Mutating an antibody Fv against the FAD assembly factor SdhE

The target, SdhE from an unclassified Candidatus Pelagibacter: MNEISILKKKIIYIAQHRGIKEMDILLSEFVKKYLDELTSIELNDLYEFLQHNDNNIFDWYNNKISLPSNSITSRLKNFKI

The starting antibody Fv: VH: EVQLQQSGAELVKPGASVKLSCTASGFTLIGYYVHWVKQRPEKGLEWIGRIHMGEGTTKYDPKFQDKATITADTSSNTAYLQLSSLTSEDTAVYYCAGQLDEKMEYWGQGTTLTVSS VL: DIQMTQSPASLSASVGETVTITCRASGNVFALLAWYQQKQGKSPQLLVYNGNNLLDGVPSRFSGSGSGTQYSLKINSLQPEDFGSYYCQHLFGYPWTFGGGTKLEIK

Here is the predicted structure of the unmutated complex.
Amino acid sequence: MNEISILKKKIIYIAQHRGIKEMDILLSEFVKKYLDELTSIELNDLYEFLQHNDNNIFDWYNNKISLPSNSITSRLKNFKI
Amino acid sequence: EVQLQQSGAELVKPGASVKLSCTASGFTLIGYYVHWVKQRPEKGLEWIGRIHMGEGTTKYDPKFQDKATITADTSSNTAYLQLSSLTSEDTAVYYCAGQLDEKMEYWGQGTTLTVSS
Amino acid sequence: DIQMTQSPASLSASVGETVTITCRASGNVFALLAWYQQKQGKSPQLLVYNGNNLLDGVPSRFSGSGSGTQYSLKINSLQPEDFGSYYCQHLFGYPWTFGGGTKLEIK
């Protein structure tokens, strides 16, 4: 019954506990703005994306490397604080 | 009426390639995921992979990574499954399924592929 | 990869009986799980999405339940049209694997 909310809580935790301050801020603010409007597929894809390490996400966001796209990556790439 | 129409049955030789199609009528596939599912005789359903029709991004089950290529043509409202280096293990019915948000609600009628020497 | 163990593989029951089919996931799927019915010679049809949401048009005698790694499909008061095969599928993480299926036969 509350399984989606358990997943949301895990996503919030993972987003807020990054090893790079810039990623901490970016991911926390993204989740704060969008989490409650995400579909189940978008939640799943966000959870999967957050499993990448901080350096890879940081470099991806700054166009230094590519990471696989999914339902959430375009929105996150374009997200500004 | 909303439906997914798949291409007709295929009889092919081992080692060949085949390209199966799945076309939507009554709705536009942009915004949908199209999934491909394999069902061998007396076996269950196996998820091959999916494509996001608008963005063209794909995901595959690793066991099909080197076998299957999923593509889309949004102008014809069609998704494709290409299977390469065919063997008898590829003999199956192949379904396409359309998913919007969390619902994989629309299924094609299936395409029978027979790989026979 | 998350693997789905569906049980039983086959089940005989009479019209009017209540049956339960189960799926166990090797990891938490957070209710991102669907149930399908497939009648012989036909395409699968979605019954339940997100663990317990019944698709519009599916009879209310069908219900999904479960959490974490354990999920069930219950069919109350079996009707002749309910005989066929049933599959679960998880939709958390990739790949989106199906359970092995349950063939529901008339006793």

The site spans two helical stretches of the target, E3 to K10 and S40 to E48, with loop residues T39 and P68 to S71. Antibody residues carry H: or L: for the heavy or light chain and are numbered sequentially along each chain. Residues without a prefix are the target's.

At the start, the light chain's CDR-L1 lies against the first stretch and CDR-L3 mostly against the second, while the heavy chain reaches T39, I41, E48 and S69. We compare each mutant with the reference, the best design so far. All structures and binding effects here are computed estimates, untested by experiment.

We begin with H:L100K in CDR-H3 and L:Y94F in CDR-L3. Predicted binding is stronger, and this becomes the reference. Neither side chain at H:100 touches the target steadily. Removing the L:94 hydroxyl costs a hydrogen bond to D45, though the ring stays against E48. The H:K59 salt bridge to E48 and the L:L32 contact with I4 also go, so the contacts do not explain the gain.

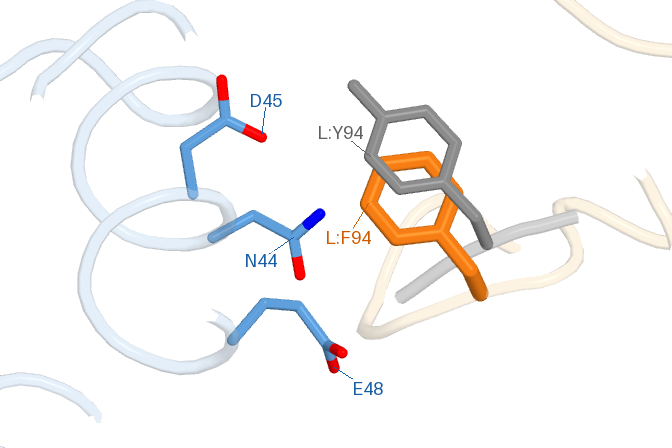
L:Y94F near N44, D45 and E48, with the old side chain gray, the new one orange and target residues blue. These views use one predicted model apiece and draw its polar contacts as dashes; the text follows the consensus of the predictions, so the two can differ.

Next come L:F30L in CDR-L1 and L:G93S in CDR-L3, a pair the calculation strongly disfavors. In the reference, L:F30 covers I6, L7 and K10, and the L:G93 backbone hydrogen-bonds to N44. The mutant cannot be placed reliably on the target. A smaller hydrophobic group or a crowded glycine position could be responsible.

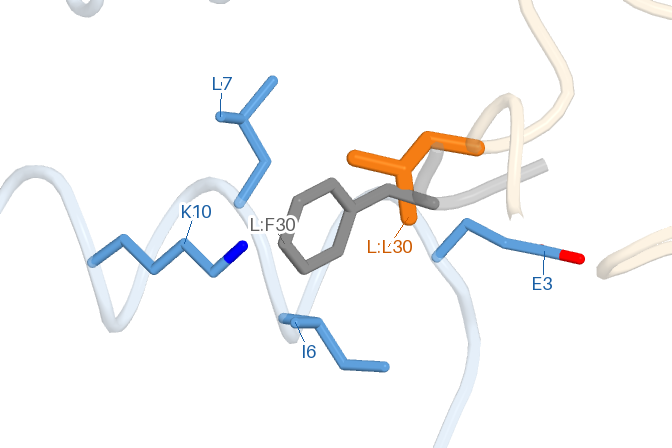
L:F30L beside E3, I6, L7 and K10.

With H:K103R in CDR-H3, predicted affinity is essentially unchanged, and the reference stays. The positive charge is conserved, and neither residue holds a contact with the target. L:L32 regains I4, with no evident benefit.

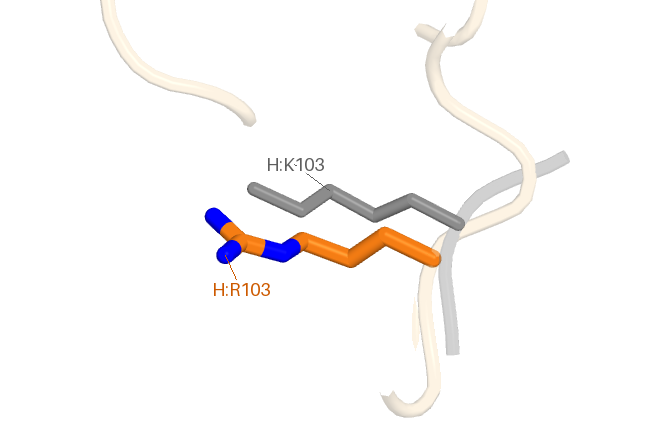
H:K103R, with no target residue close enough to draw.

L:N50Y, in CDR-L2, scores below the reference. Asparagine only grazes S40, whereas tyrosine rests against it and forms a hydrogen bond, and L:L32 again reaches I4. Across the interface, however, H:Y33 loses a hydrogen bond to D45. Perhaps accommodating the ring shifts the fit enough to outweigh the local gain.

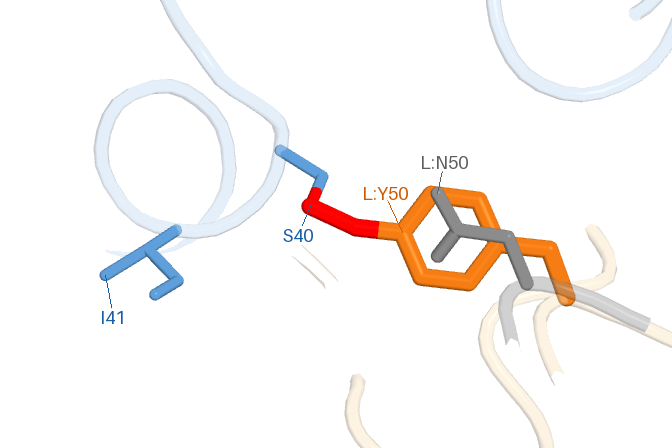
L:N50Y beside S40 and I41.

Now take H:T57N in CDR-H2 with L:F94G. Predicted binding is much weaker, and no dependable binding mode emerges. H:T57 normally sits against S69, and L:F94 against E48. Glycine removes the whole ring and makes the loop more flexible, a plausible cause, though the asparagine may contribute too.

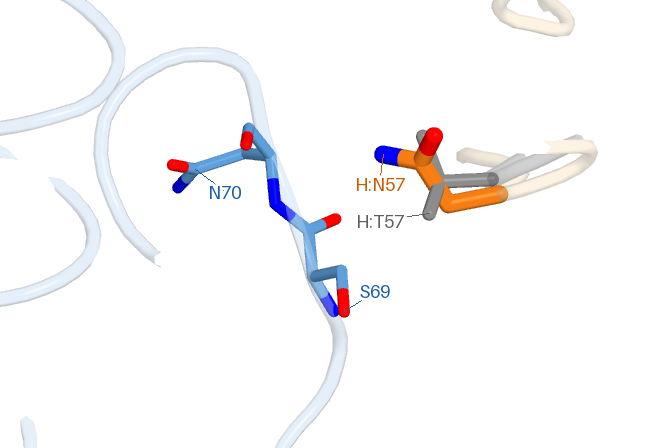
H:T57N near S69 and N70, with the mutant laid onto the reference pose.

L:F30Y scores about level with the reference and is not kept. Tyrosine preserves the contacts with I6 and L7, and hydrogen-bonds to K10, which phenylalanine simply lies against. An exposed hydrogen bond competes with water, which may be why it adds so little.

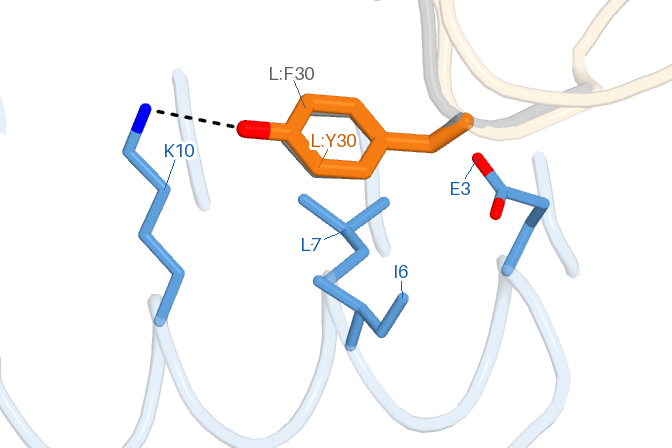
L:F30Y among E3, I6, L7 and K10.

The CDR-L3 pair L:L91F and L:W96L is favored by the calculation, and we carry both forward. Position L:91 goes from brushing N44 to hydrogen-bonding with it through the backbone, while L:96 remains marginal to N44 with either residue. H:Y33 loses its bond to D45. Adding bulk at one position and removing it at the other may reseat the loop, but we cannot credit either mutation alone.

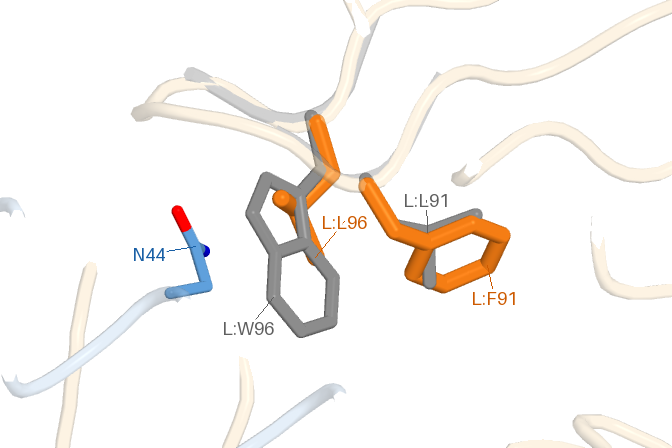
L:W96L and L:L91F around N44.

For H:K59E in CDR-H2 with L:F30N, predicted affinity decreases sharply, and the model finds no convincing placement. In the current reference, H:K59 again forms a salt bridge with E48, so glutamate would put like charges together. Asparagine at L:30 offers a small polar group to the greasy I6 and L7. Either could be damaging.

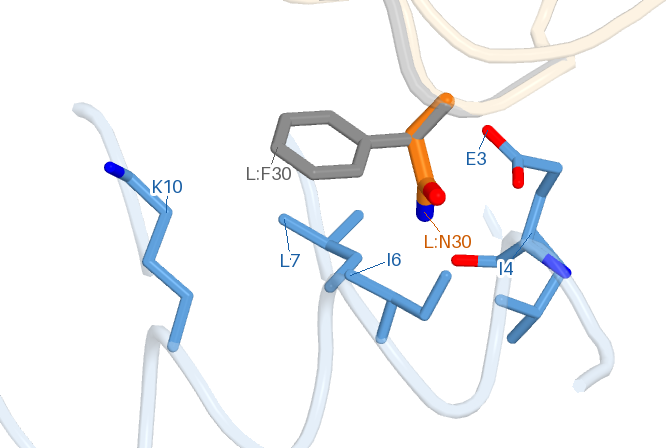
L:F30N near I4, I6, L7 and K10, with the mutant superposed on the reference pose.

Pairing L:F30N with its neighbor L:A31K is far inferior by the score. Again the complex has no trustworthy arrangement. Lysine might seem a natural partner for E3, which L:A31 touches, but any such attraction fails to rescue a mutant lacking the ring over I6, L7 and K10. The longer side chain might also crowd the helix.

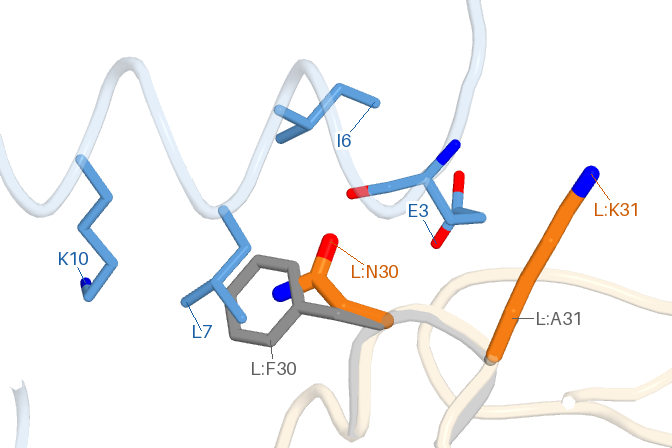
L:F30N and L:A31K near E3, I6, L7 and K10, with the mutant overlaid on the reference pose.

L:F91L and L:F94Y restore two starting residues, and the mutant scores far below the reference. L:91 loses its backbone hydrogen bond to N44, while L:Y94 recovers the bond to D45 and still touches E48. With leucine now at both L:91 and L:96, the loop may be underfilled. The returning hydroxyl could also carry a cost.

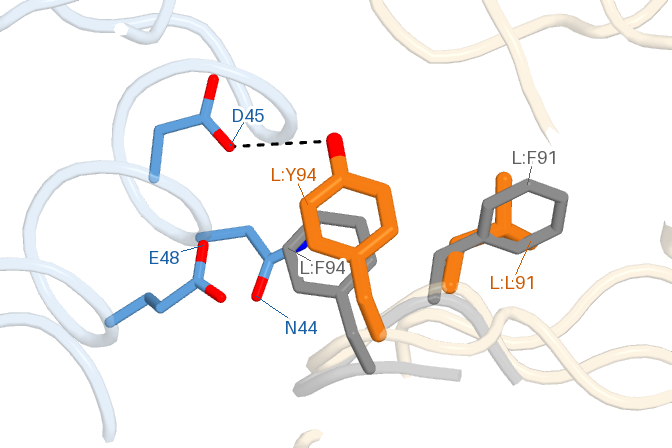
L:F94Y and L:F91L facing N44, D45 and E48.

We meet L:F30Y again, now with the remodeled CDR-L3. The calculation finds little difference, so phenylalanine stays. Tyrosine keeps I6 and L7, hydrogen-bonds to K10 and this time also touches E3. The two aromatic residues look interchangeable in both backgrounds.

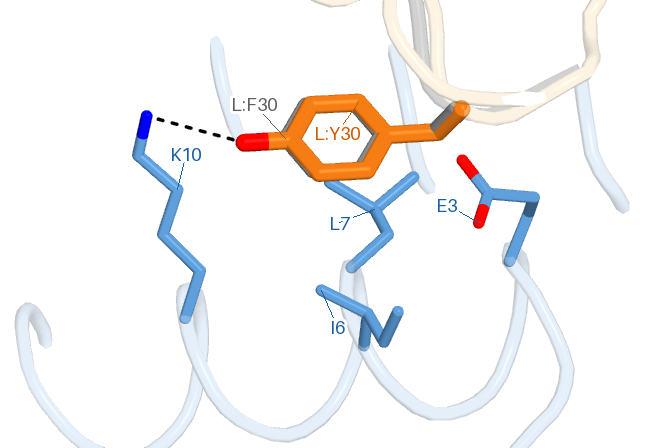
L:F30Y alongside E3, I6, L7 and K10.

With L:N50R and L:G93T, predicted binding is much weaker, and the Fv's position becomes uncertain. Arginine brings bulk and charge where asparagine just skims S40. Threonine puts a branched side chain where the glycine backbone bonds to N44. As with serine earlier, L:93 may lack room, but both substitutions come with a second mutation.

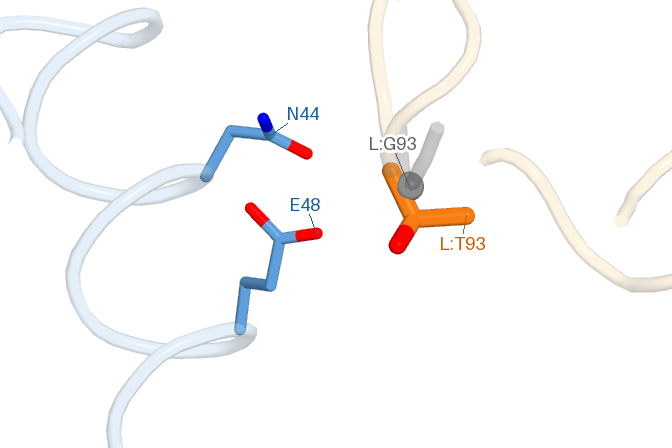
L:G93T near N44 and E48.

Under H:M104K, in CDR-H3, predicted affinity increases, giving us a new reference. Neither methionine nor lysine makes a lasting target contact. The difference appears at H:Y33 in CDR-H1, which regains its hydrogen bond to D45, settles against S71 and bonds to that residue's backbone. The effect is presumably indirect, through the way the heavy-chain loops sit.

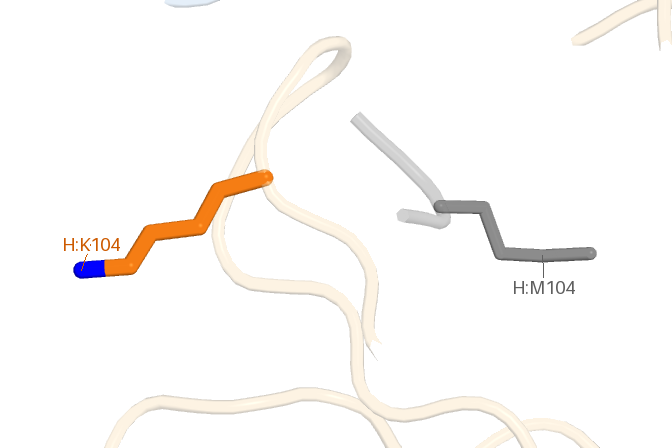
H:M104K, with the previous binder laid onto the new pose and no target residue near enough to show.

L:F30L, this time alone, is heavily disfavored by the calculation. Leucine still touches I6 and L7 and even reaches K10, while L:N50 loses a contact with I4. Those small shifts hardly explain so large a drop. Since tyrosine is tolerated and leucine is not, we can infer that this patch needs a broad, flat ring more than hydrophobicity alone.

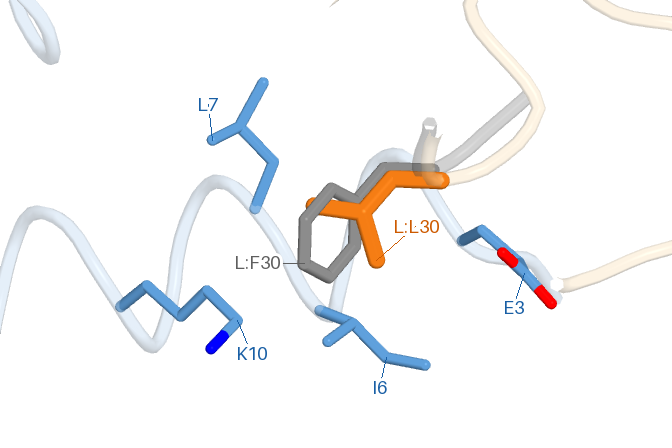
L:F30L against E3, I6, L7 and K10.

Now consider H:E102D in CDR-H3 with L:F94Y. Predicted affinity decreases steeply. Aspartate keeps glutamate's contact and backbone hydrogen bond with S40, and adds a bond to the serine side chain. Tyrosine bonds to D45 but leaves E48, while H:E55 loses S69 and H:D101 loses T39. The new bonds may come at the expense of the wider fit. L:F94Y has now appeared in two large losses, though never by itself.

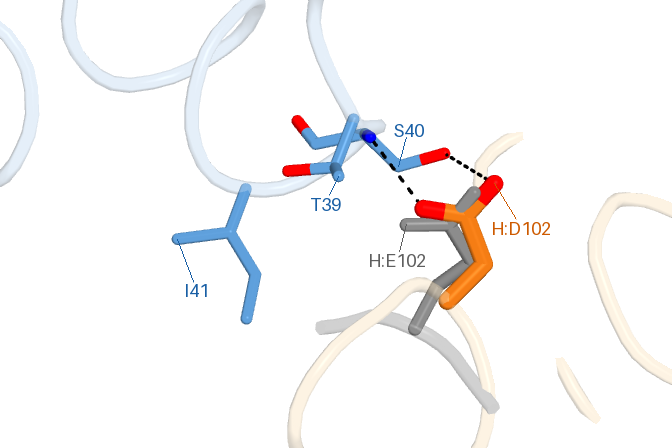
H:E102D beside T39, S40 and I41.

H:E102Q leaves predicted binding about where it was, and glutamate is retained. Glutamine has the same reach, stays against S40, keeps the hydrogen bond to its backbone and also touches T39. The negative charge therefore seems dispensable.

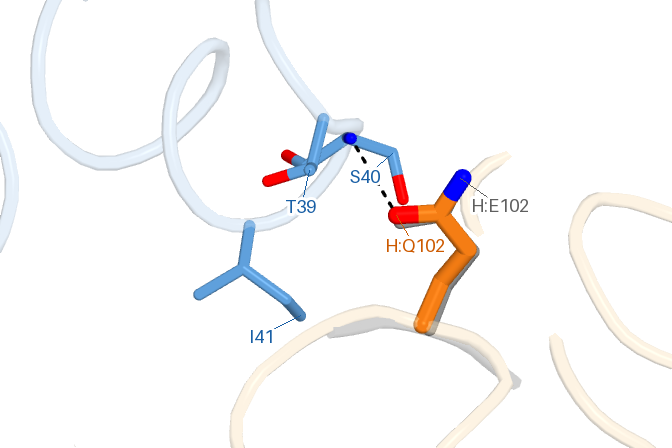
H:E102Q next to T39, S40 and I41.

L:F92L, in CDR-L3, is inferior by the score and is set aside. Both residues touch L7 and Y47, linking the two helical stretches. Elsewhere, H:H52 gains N70 and L:L32 loses S40. Leucine probably fills the space less completely, and it cannot offer Y47 an aromatic partner.

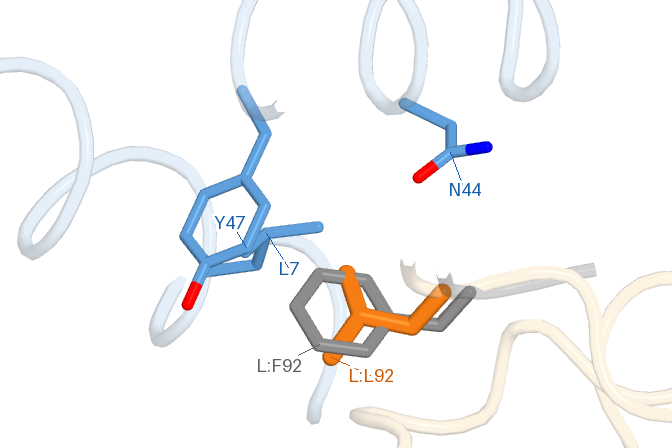
L:F92L by L7, N44 and Y47.

The best design overall is thus the reference that carries H:L100K, H:M104K, L:L91F, L:Y94F and L:W96L. It scores far above the starting antibody, and its interface is modeled with confidence.

Its sequence: VH: EVQLQQSGAELVKPGASVKLSCTASGFTLIGYYVHWVKQRPEKGLEWIGRIHMGEGTTKYDPKFQDKATITADTSSNTAYLQLSSLTSEDTAVYYCAGQKDEKKEYWGQGTTLTVSS VL: DIQMTQSPASLSASVGETVTITCRASGNVFALLAWYQQKQGKSPQLLVYNGNNLLDGVPSRFSGSGSGTQYSLKINSLQPEDFGSYYCQHFFGFPLTFGGGTKLEIK

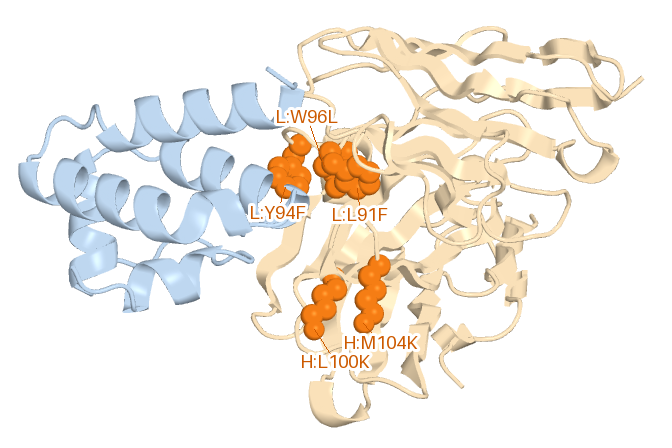
The whole final complex, with the target pale blue, the binder pale orange and side chains that differ from the start as orange spheres.

So what does this target want? The predictions favor aromatic rings over its hydrophobic helical surface: phenylalanine or tyrosine at L:30 against I6 and L7, and phenylalanine at L:92 against L7 and Y47. Around N44, they favor a CDR-L3 with backbone hydrogen bonds from L:F91 and L:G93, accompanied by L:F94 against E48 and leucine at L:96, although the evidence for these comes from paired mutations.

The heavy chain supplies much of the polar complement. In the final model, H:R50 and H:K59 form salt bridges with D45 and E48, H:Y33 engages I41, D45 and S71, and H:E55 and H:T57 hold S69. Glutamate or glutamine suits H:102 beside S40, and lysine is favored at H:104 despite making no steady contact.

The predictions argue against leucine at L:30 or L:92 and tyrosine at L:50. More tentatively, they warn against asparagine at L:30, a side chain at L:93, glycine or tyrosine at L:94, and an acid at H:59 facing E48. Above all, they favor preserving the overall fit, since here an extra side-chain hydrogen bond at the mutated position does not by itself bring stronger predicted binding.